Scientist: The target is a carrier domain-containing protein from Streptomyces: MSVTQQSVFGFMRDQLKKTFQIPDDQIEPTTTFGELELDSLALAELAVLLGEELGVTVTEDGITAETTLAEFAGEVEALVAPARAAQ

The starting binder is a nanobody: QLQLVETGGGLVKPGGSLRLSCVVSGFTDDDYFDAWVRQAPGKELEWVSNISEEFNITYYEDSVKGRFTISTDNAKNTLYLQMSSLKPEDTAVYYCARILPGSGGRIYWGQGTQVTVSS

Co-folded model of the target and the binder:
């Protein structure tokens, strides 16, 4: 089964806007999780949404305040479709 | 010298279990993820399971979900694949791999260990 055509970053952005009510202008690839000020419950909920959409197991413990949205999304994409991440 | 060395393969009956180990040495990069990849006779490589310890993420190919568990032991620099409820279609050479996204997606491979599931 191939990975979806929608990017992981795009999915996260949609969830941050719709589920967590983050203003769209605060959601950029370079935005860090610390800048979003999500609490541990919100991060756990985001992890569940990613698991349901992409089939990964994610925990909020793996997310630090310094991690950018792009870094995290890129890691998830690499794990879901490593052939696309590897040359 | 960069090395990944797999052990734990063998012959097992359907329904059985095996634990594969992969000892990793010589790597200094801290931006990586690890994987188990298999190749059945006459087939292409199939990515079985991936793990990023840094971000605490795991992934499993659909056909192995619920039967296989990937894990790491940092104290031993060892990657594991616990395989349960094995089926004949799991027969393959299993490779461990380390992927360095920051180095252009470079993949380092082990030598492979044979797993054969047969009556």
């Amino acid at each position: 089964m191939s990975v979806t055509q929608q990017s992981v970053f795009g999915f996260m952005r949609d969830q941050l806007k719709k589920t967590f009510q983050i203003p769209d202008d605060q959601i950029e690839p370079t935005t860090t999780f610390g800048e979003l000020e999500l609490d541990s419950l919100a991060l756990a909920e985001l992890a569940v949404l990613l698991g349901e959409e992409l089939g990964v197991t994610v925990t909020e413990d793996g997310i630090t305040a310094e991690t950018t949205l792009a870094e995290f999304a890129g890691e998830v994409e690499a794990l879901v479709a490593p052939a696309r991440a590897a040359q | 010298q960069l090395q990944l060395v797999e052990t734990g393969g063998g012959l097992v009956k359907p329904g059985g279990s095996l634990r594969l180990s992969c000892v990793v040495s010589g790597f200094t990069d801290d931006d990586y993820f690890d994987a188990w990849v298999r190749q059945a006779p006459g087939k292409e490589l199939e990515w079985v399971s991936n793990i990023s310890e840094e971000f605490n993420i795991t992934y499993y190919e659909d056909s192995v979900k619920g039967r296989f568990t990937i894990s790491t032991d940092n104290a031993k620099n060892t990657l594991y694949l616990q395989m349960s409820s094995l089926k004949p279609e799991d027969t393959a050479v299993y490779y461990c791999a380390r992927i360095l996204p920051g180095s252009g997606g470079r993949i380092y491979w082990g030598q492979g260990t044979q797993v054969t599931v047969s009556s």

Where do they meet?

Colleague: The binder's CDR1 and CDR2 lie against a target helix running from acidic Glu71 and Glu75 to nonpolar Ala78, Leu79 and Pro82. CDR2 also follows the target loop around Val56 and Val58. Numbering is sequential along each chain, not by an antibody scheme. All structures and mutation effects here are computed, not measured.

Scientist: Binder Thr58 in CDR2 shares a backbone hydrogen bond with target Thr57. Could T58H weaken the interaction?

Colleague: Yes, it is predicted to weaken it. No reliable pose emerges. Although the bond uses the backbone, a bulkier side chain may disturb its alignment.

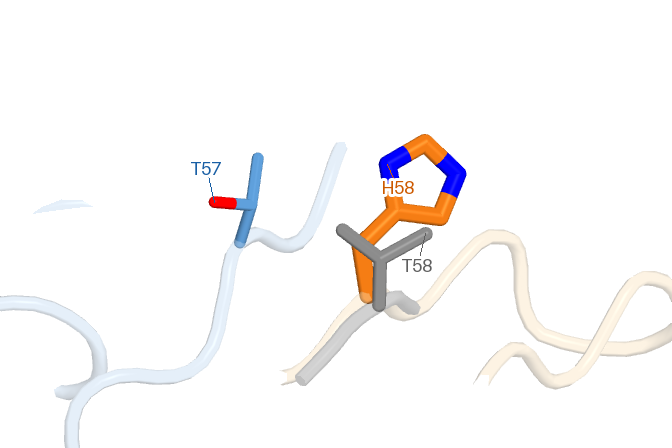
T58H near target Thr57, with the old side chain gray, the new one orange and target residues blue. Each close-up shows one of several predicted models, with close polar atoms joined by dashes; the text follows the consensus of the predictions, so the two can differ.

Scientist: Binder Asp31 in CDR1 sits near target Glu75, another negative charge. What is the expected effect of D31S?

Colleague: Essentially none. Serine removes the like charge but makes no consistent contact, so that relief alone seems insufficient. The starting design remains the current lead.

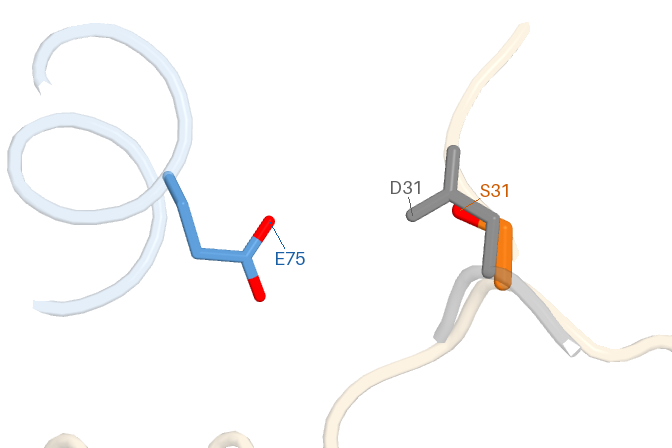
D31S beside target Glu75.

Scientist: How does T58I, at the backbone pairing with target Thr57, affect the favourability of binding?

Colleague: It is predicted to go down, and the pose is uncertain. Isoleucine branches like threonine, so the hydroxyl or smaller size may be what matters.

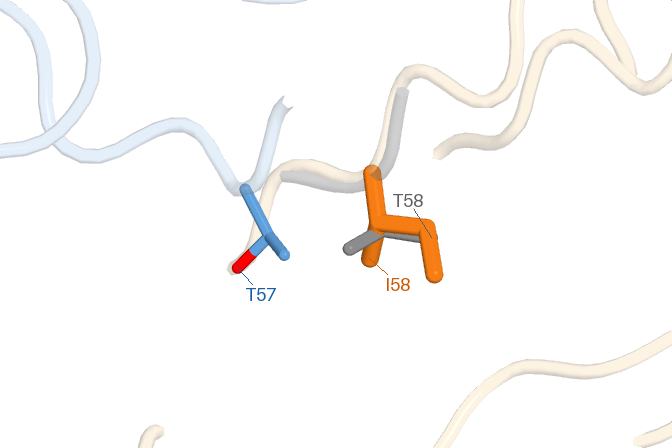
T58I overlaid on the earlier pose, with target Thr57.

Scientist: In CDR2, Asn50 touches target Leu79 and hydrogen-bonds to its backbone, while Tyr59 rests against target Val56 and Val80. Does N50Q with Y59R improve recognition?

Colleague: No, predicted recognition worsens, with no dependable pose. Glutamine may overreach the hydrogen bond, or arginine may suit the valines poorly; their effects can't be separated.

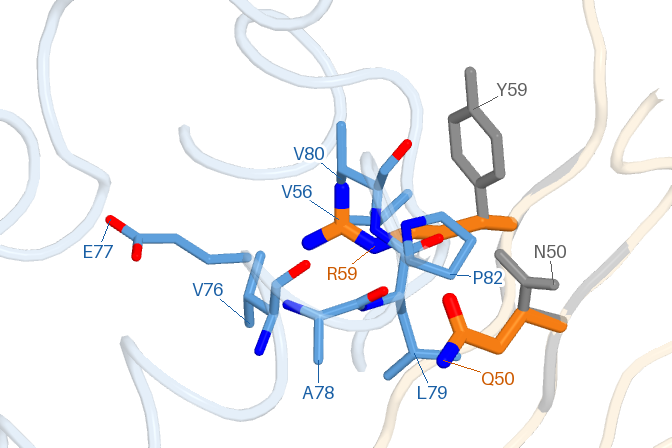
N50Q and Y59R on the earlier pose, with target residues including Val56, Leu79 and Val80.

Scientist: Binder Phe33 in CDR1 covers target Ala78, Leu79 and Pro82. Say whether F33K raises binding.

Colleague: It doesn't; it lowers predicted binding. The placement is unclear, but burying a charge on this nonpolar patch is probably costly.

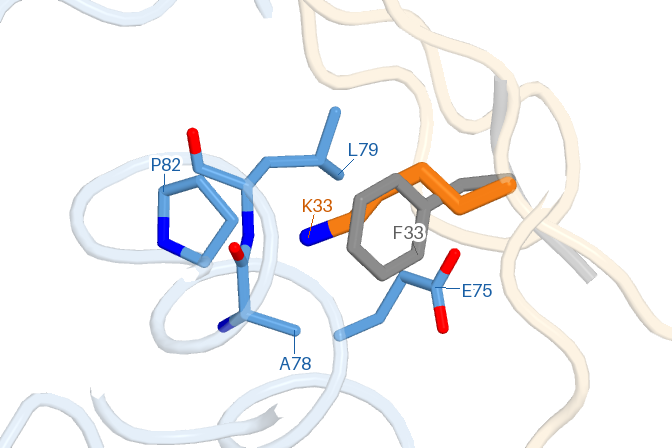
F33K on the earlier pose, with target Glu75, Ala78, Leu79 and Pro82.

Scientist: Binder Phe55 in CDR2 nestles against target Thr67, Phe72 and Glu75. Is F55L neutral?

Colleague: No, it's predicted to be detrimental, and no clear pose results. Leucine stays hydrophobic but perhaps can't replace the ring's broad, flat surface.

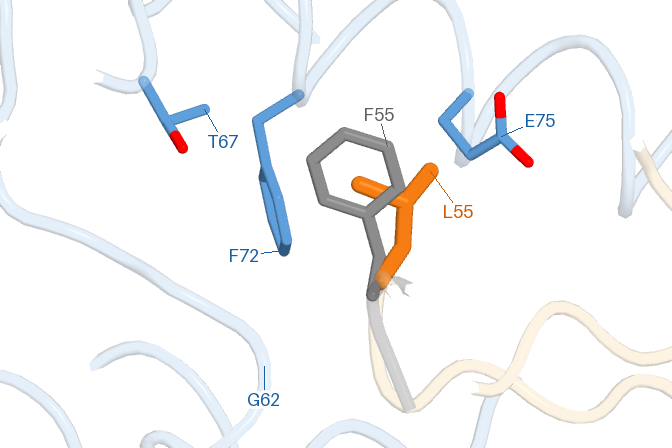
F55L on the earlier pose, with target Gly62, Thr67, Phe72 and Glu75.

Scientist: Binder Gly104 in CDR3 only grazes target Gln87. Could G104H weaken the interaction?

Colleague: Unlikely; it is predicted to strengthen it, and this variant becomes the current lead. Histidine finds no regular partner, so its own contacts don't explain the gain. The effect may be indirect: binder Ile57 now reaches target Glu75, and binder Tyr59 reaches target Gly55.

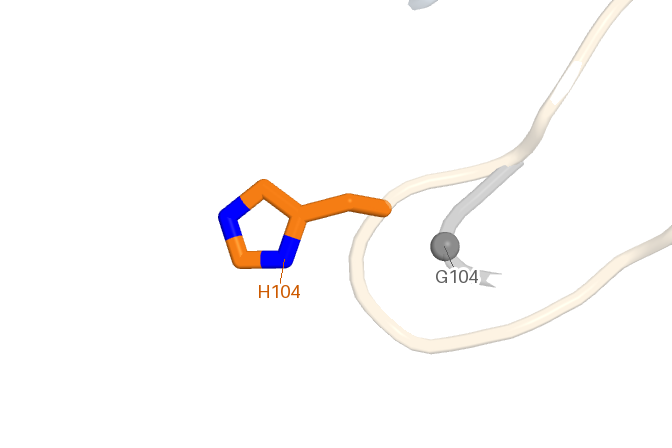
G104H with the old binder overlaid on the new pose and no target residue close enough to draw.

Scientist: On that lead, what is the expected effect of T58L, opposite target Thr57?

Colleague: It is expected to diminish binding greatly, leaving no trustworthy pose. Like histidine and isoleucine, leucine adds bulk and lacks the hydroxyl, which may unsettle the backbone pairing.

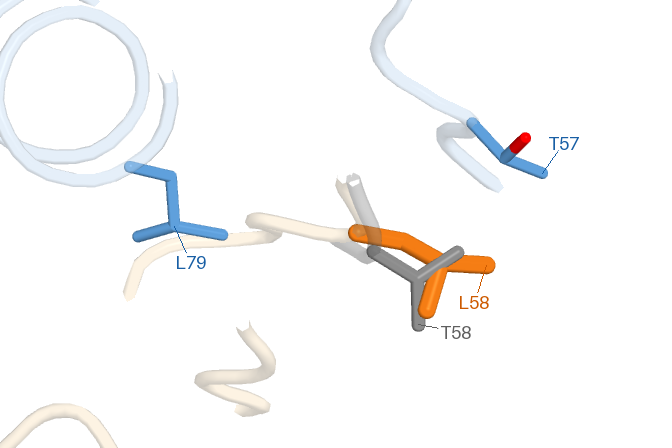
T58L on the earlier pose, with target Thr57 and Leu79.

Scientist: N50S with T58I changes the residues bonded to target Leu79 and Thr57. How is the favourability of binding affected?

Colleague: It falls sharply in the prediction, and the contacts are uncertain. T58I is already unfavourable alone, so serine's shorter reach may or may not contribute.

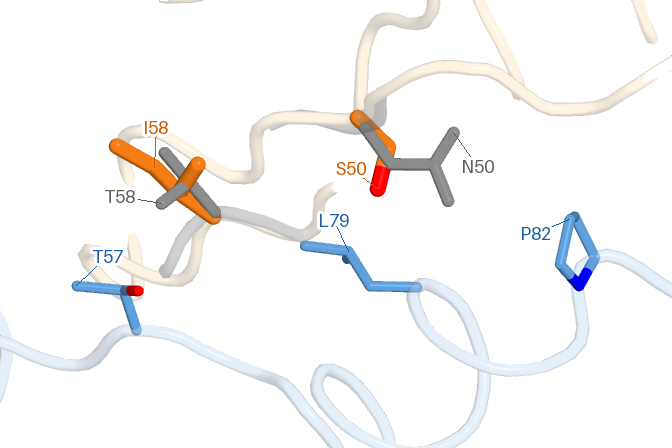
N50S and T58I on the earlier pose, with target Thr57, Leu79 and Pro82.

Scientist: Binder Ser52 in CDR2 hydrogen-bonds to target Glu75 and touches both it and Leu79. Does S52K improve recognition?

Colleague: No, modelled recognition is far worse, without a settled pose. Lysine complements glutamate's charge, but probably can't fit where serine sits.

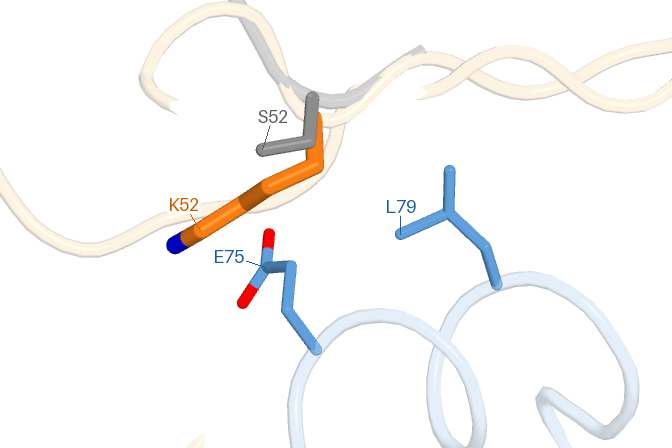
S52K on the earlier pose, with target Glu75 and Leu79.

Scientist: Say whether F55Y, on the ring against target Thr67, Phe72 and Glu75, raises binding.

Colleague: It doesn't; predicted binding drops steeply. With no reliable pose, I can only infer that the added hydroxyl is crowded or buried without a partner.

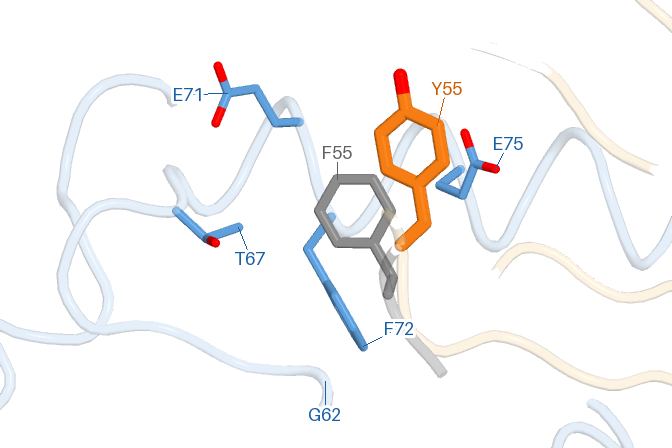
F55Y on the earlier pose, with target residues including Thr67, Phe72 and Glu75.

Scientist: Binder Phe33 covers the nonpolar helix patch, and Asn56 in CDR2 pairs backbones with target Thr59. Is F33V with N56K neutral?

Colleague: Yes, roughly neutral as modelled, so the current lead stays. Val33 touches target Glu75, Ala78 and Leu79, and Lys56 meets target Gly62. Elsewhere, packing is both gained and lost, and binder Glu54 approaches the like charge of target Glu75. These changes may cancel.

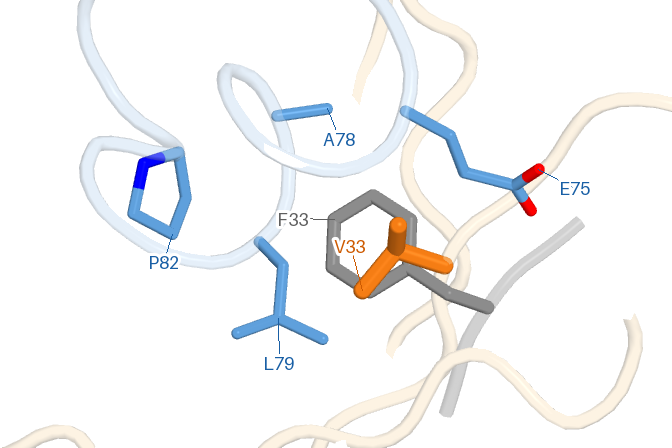
F33V with target Glu75, Ala78, Leu79 and Pro82.

Scientist: Binder Asn56 has that bond to target Thr59, while Gly105 in CDR3 has no lasting contact. Could N56R with G105I weaken the interaction?

Colleague: Yes, a large loss is predicted, with no clear placement. Arginine may crowd the target loop, or CDR3 may need glycine's flexibility; either mutation could be responsible.

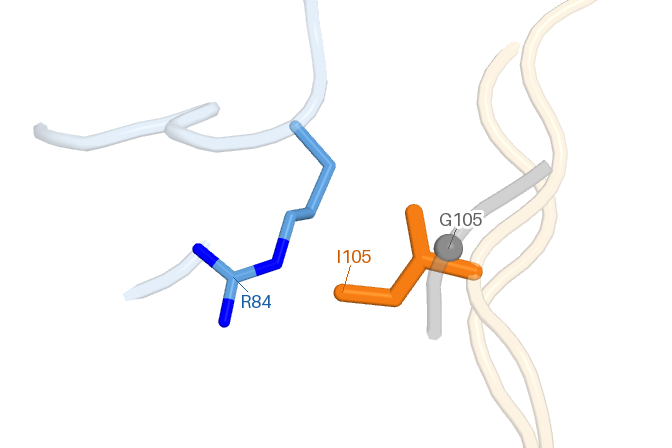
G105I on the earlier pose, with target Arg84.

Scientist: Binder Ser52 and Phe55 both contact target Glu75. What is the expected effect of S52H with F55R?

Colleague: They are expected to diminish binding greatly. The pose is unresolved, but histidine may be too large, and arginine may be a poor substitute for the ring.

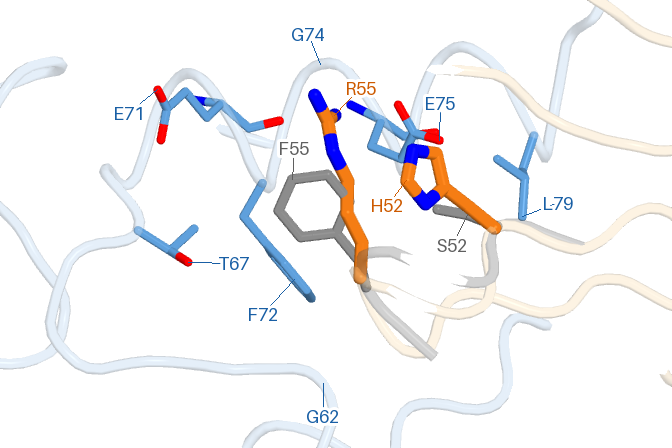
S52H and F55R on the earlier pose, with target residues including Phe72, Glu75 and Leu79.

Scientist: Binder Phe33 lies on target Ala78, Leu79 and Pro82, while Glu54 in CDR2 just brushes target Gly62. How does F33V with E54K affect the favourability of binding?

Colleague: It is predicted to rise greatly, and both mutations join G104H in the current lead. Lys54 forms a salt bridge with target Glu71, and Val33 contacts target Glu75, Ala78 and Leu79. Binder Phe55 adds target Gly62 and Ile63, and binder Ile99 reaches target Pro82, though binder Ser52 and Ile57 lose some packing. Reversing a charge beside the acidic patch plausibly helps, but neither mutation is tested alone.

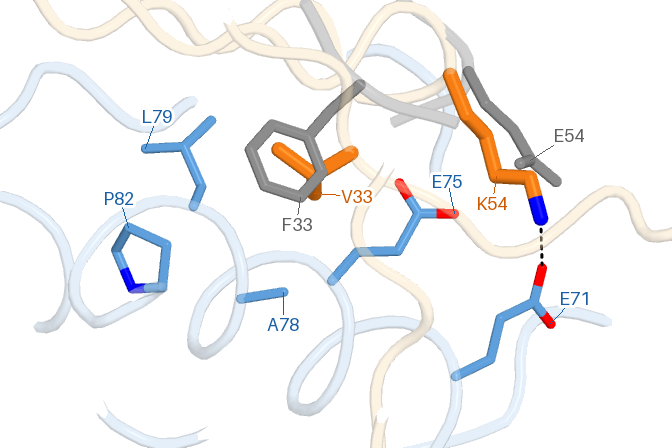
F33V and E54K with target Glu71, Glu75, Ala78, Leu79 and Pro82.

Scientist: Binder Asp31 now lies near both target Glu71 and Glu75. Does D31N improve recognition?

Colleague: Yes, predicted recognition improves, making this the current lead. Asn31 rests against Glu71 and hydrogen-bonds to Glu75, and binder Ser52 regains its packing there. The amide probably helps by replacing repulsion with a bond, which serine doesn't achieve in the starting background.

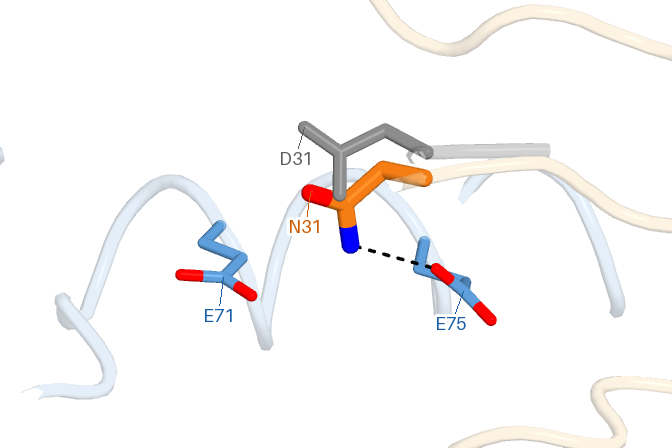
D31N with target Glu71 and Glu75.

Scientist: Binder Asn56 now touches and hydrogen-bonds to target Asp61. Say whether N56G raises binding.

Colleague: It doesn't; computed binding falls sharply. Glycine loses Asp61 and only skims target Thr57. Binder Tyr59 gains target Leu79, but binder Asn31 loses its bond to target Glu75, and Ser52 its packing there. Removing the side chain may loosen CDR2 and shift its neighbours.

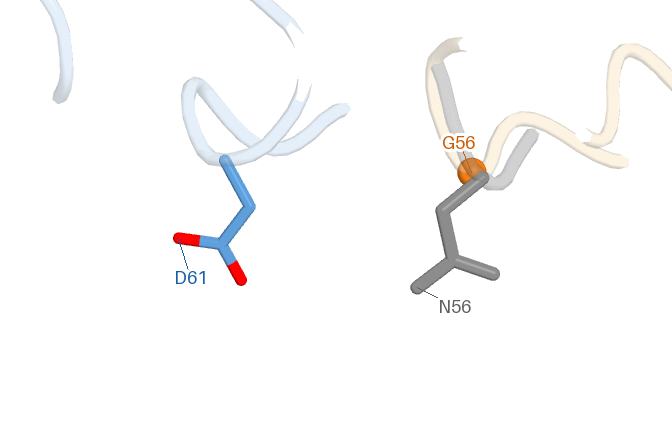
N56G with target Asp61.

Scientist: Which variant is best overall?

Colleague: The one carrying D31N, F33V, E54K and G104H, whose modelled interface is confident and whose predicted binding is far better than the start's: QLQLVETGGGLVKPGGSLRLSCVVSGFTDDNYVDAWVRQAPGKELEWVSNISEKFNITYYEDSVKGRFTISTDNAKNTLYLQMSSLKPEDTAVYYCARILPGSHGRIYWGQGTQVTVSS

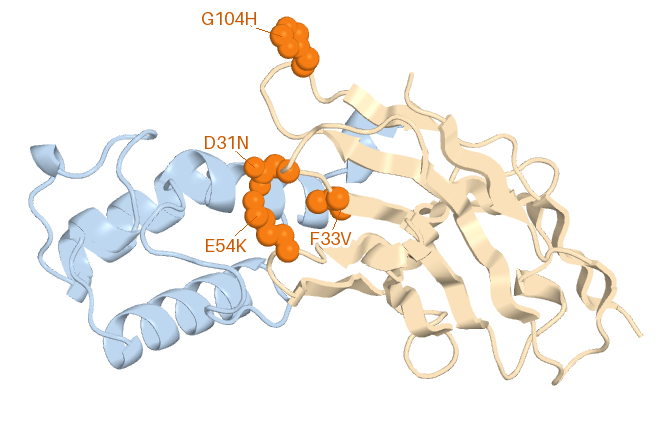
The final complex, with the target pale blue, the binder pale orange and side chains that differ from the start as orange spheres.

Scientist: What does this target want from a binder?

Colleague: Around target Glu71 and Glu75, the predictions favour hydrogen-bond donors and a well-placed positive charge: an amide at binder position 31, a small serine at 52 and lysine at 54, the last tested only alongside Val33. They favour nonpolar cover over target Ala78 and Leu79 from position 33, and phenylalanine at 55 against target Phe72. The rest of the CDR2 contact surface is best kept: Asn50 and Asn56 for hydrogen bonds, Ile57 and Tyr59 against the target's valines, and threonine at 58. Histidine at 104 is favoured without a clear contact.

They disfavour lysine at 33 or 52, leucine or tyrosine at 55, glycine at 56 and bulkier residues at 58. Even on this acidic target, positive charge appears useful only where it has room and a partner.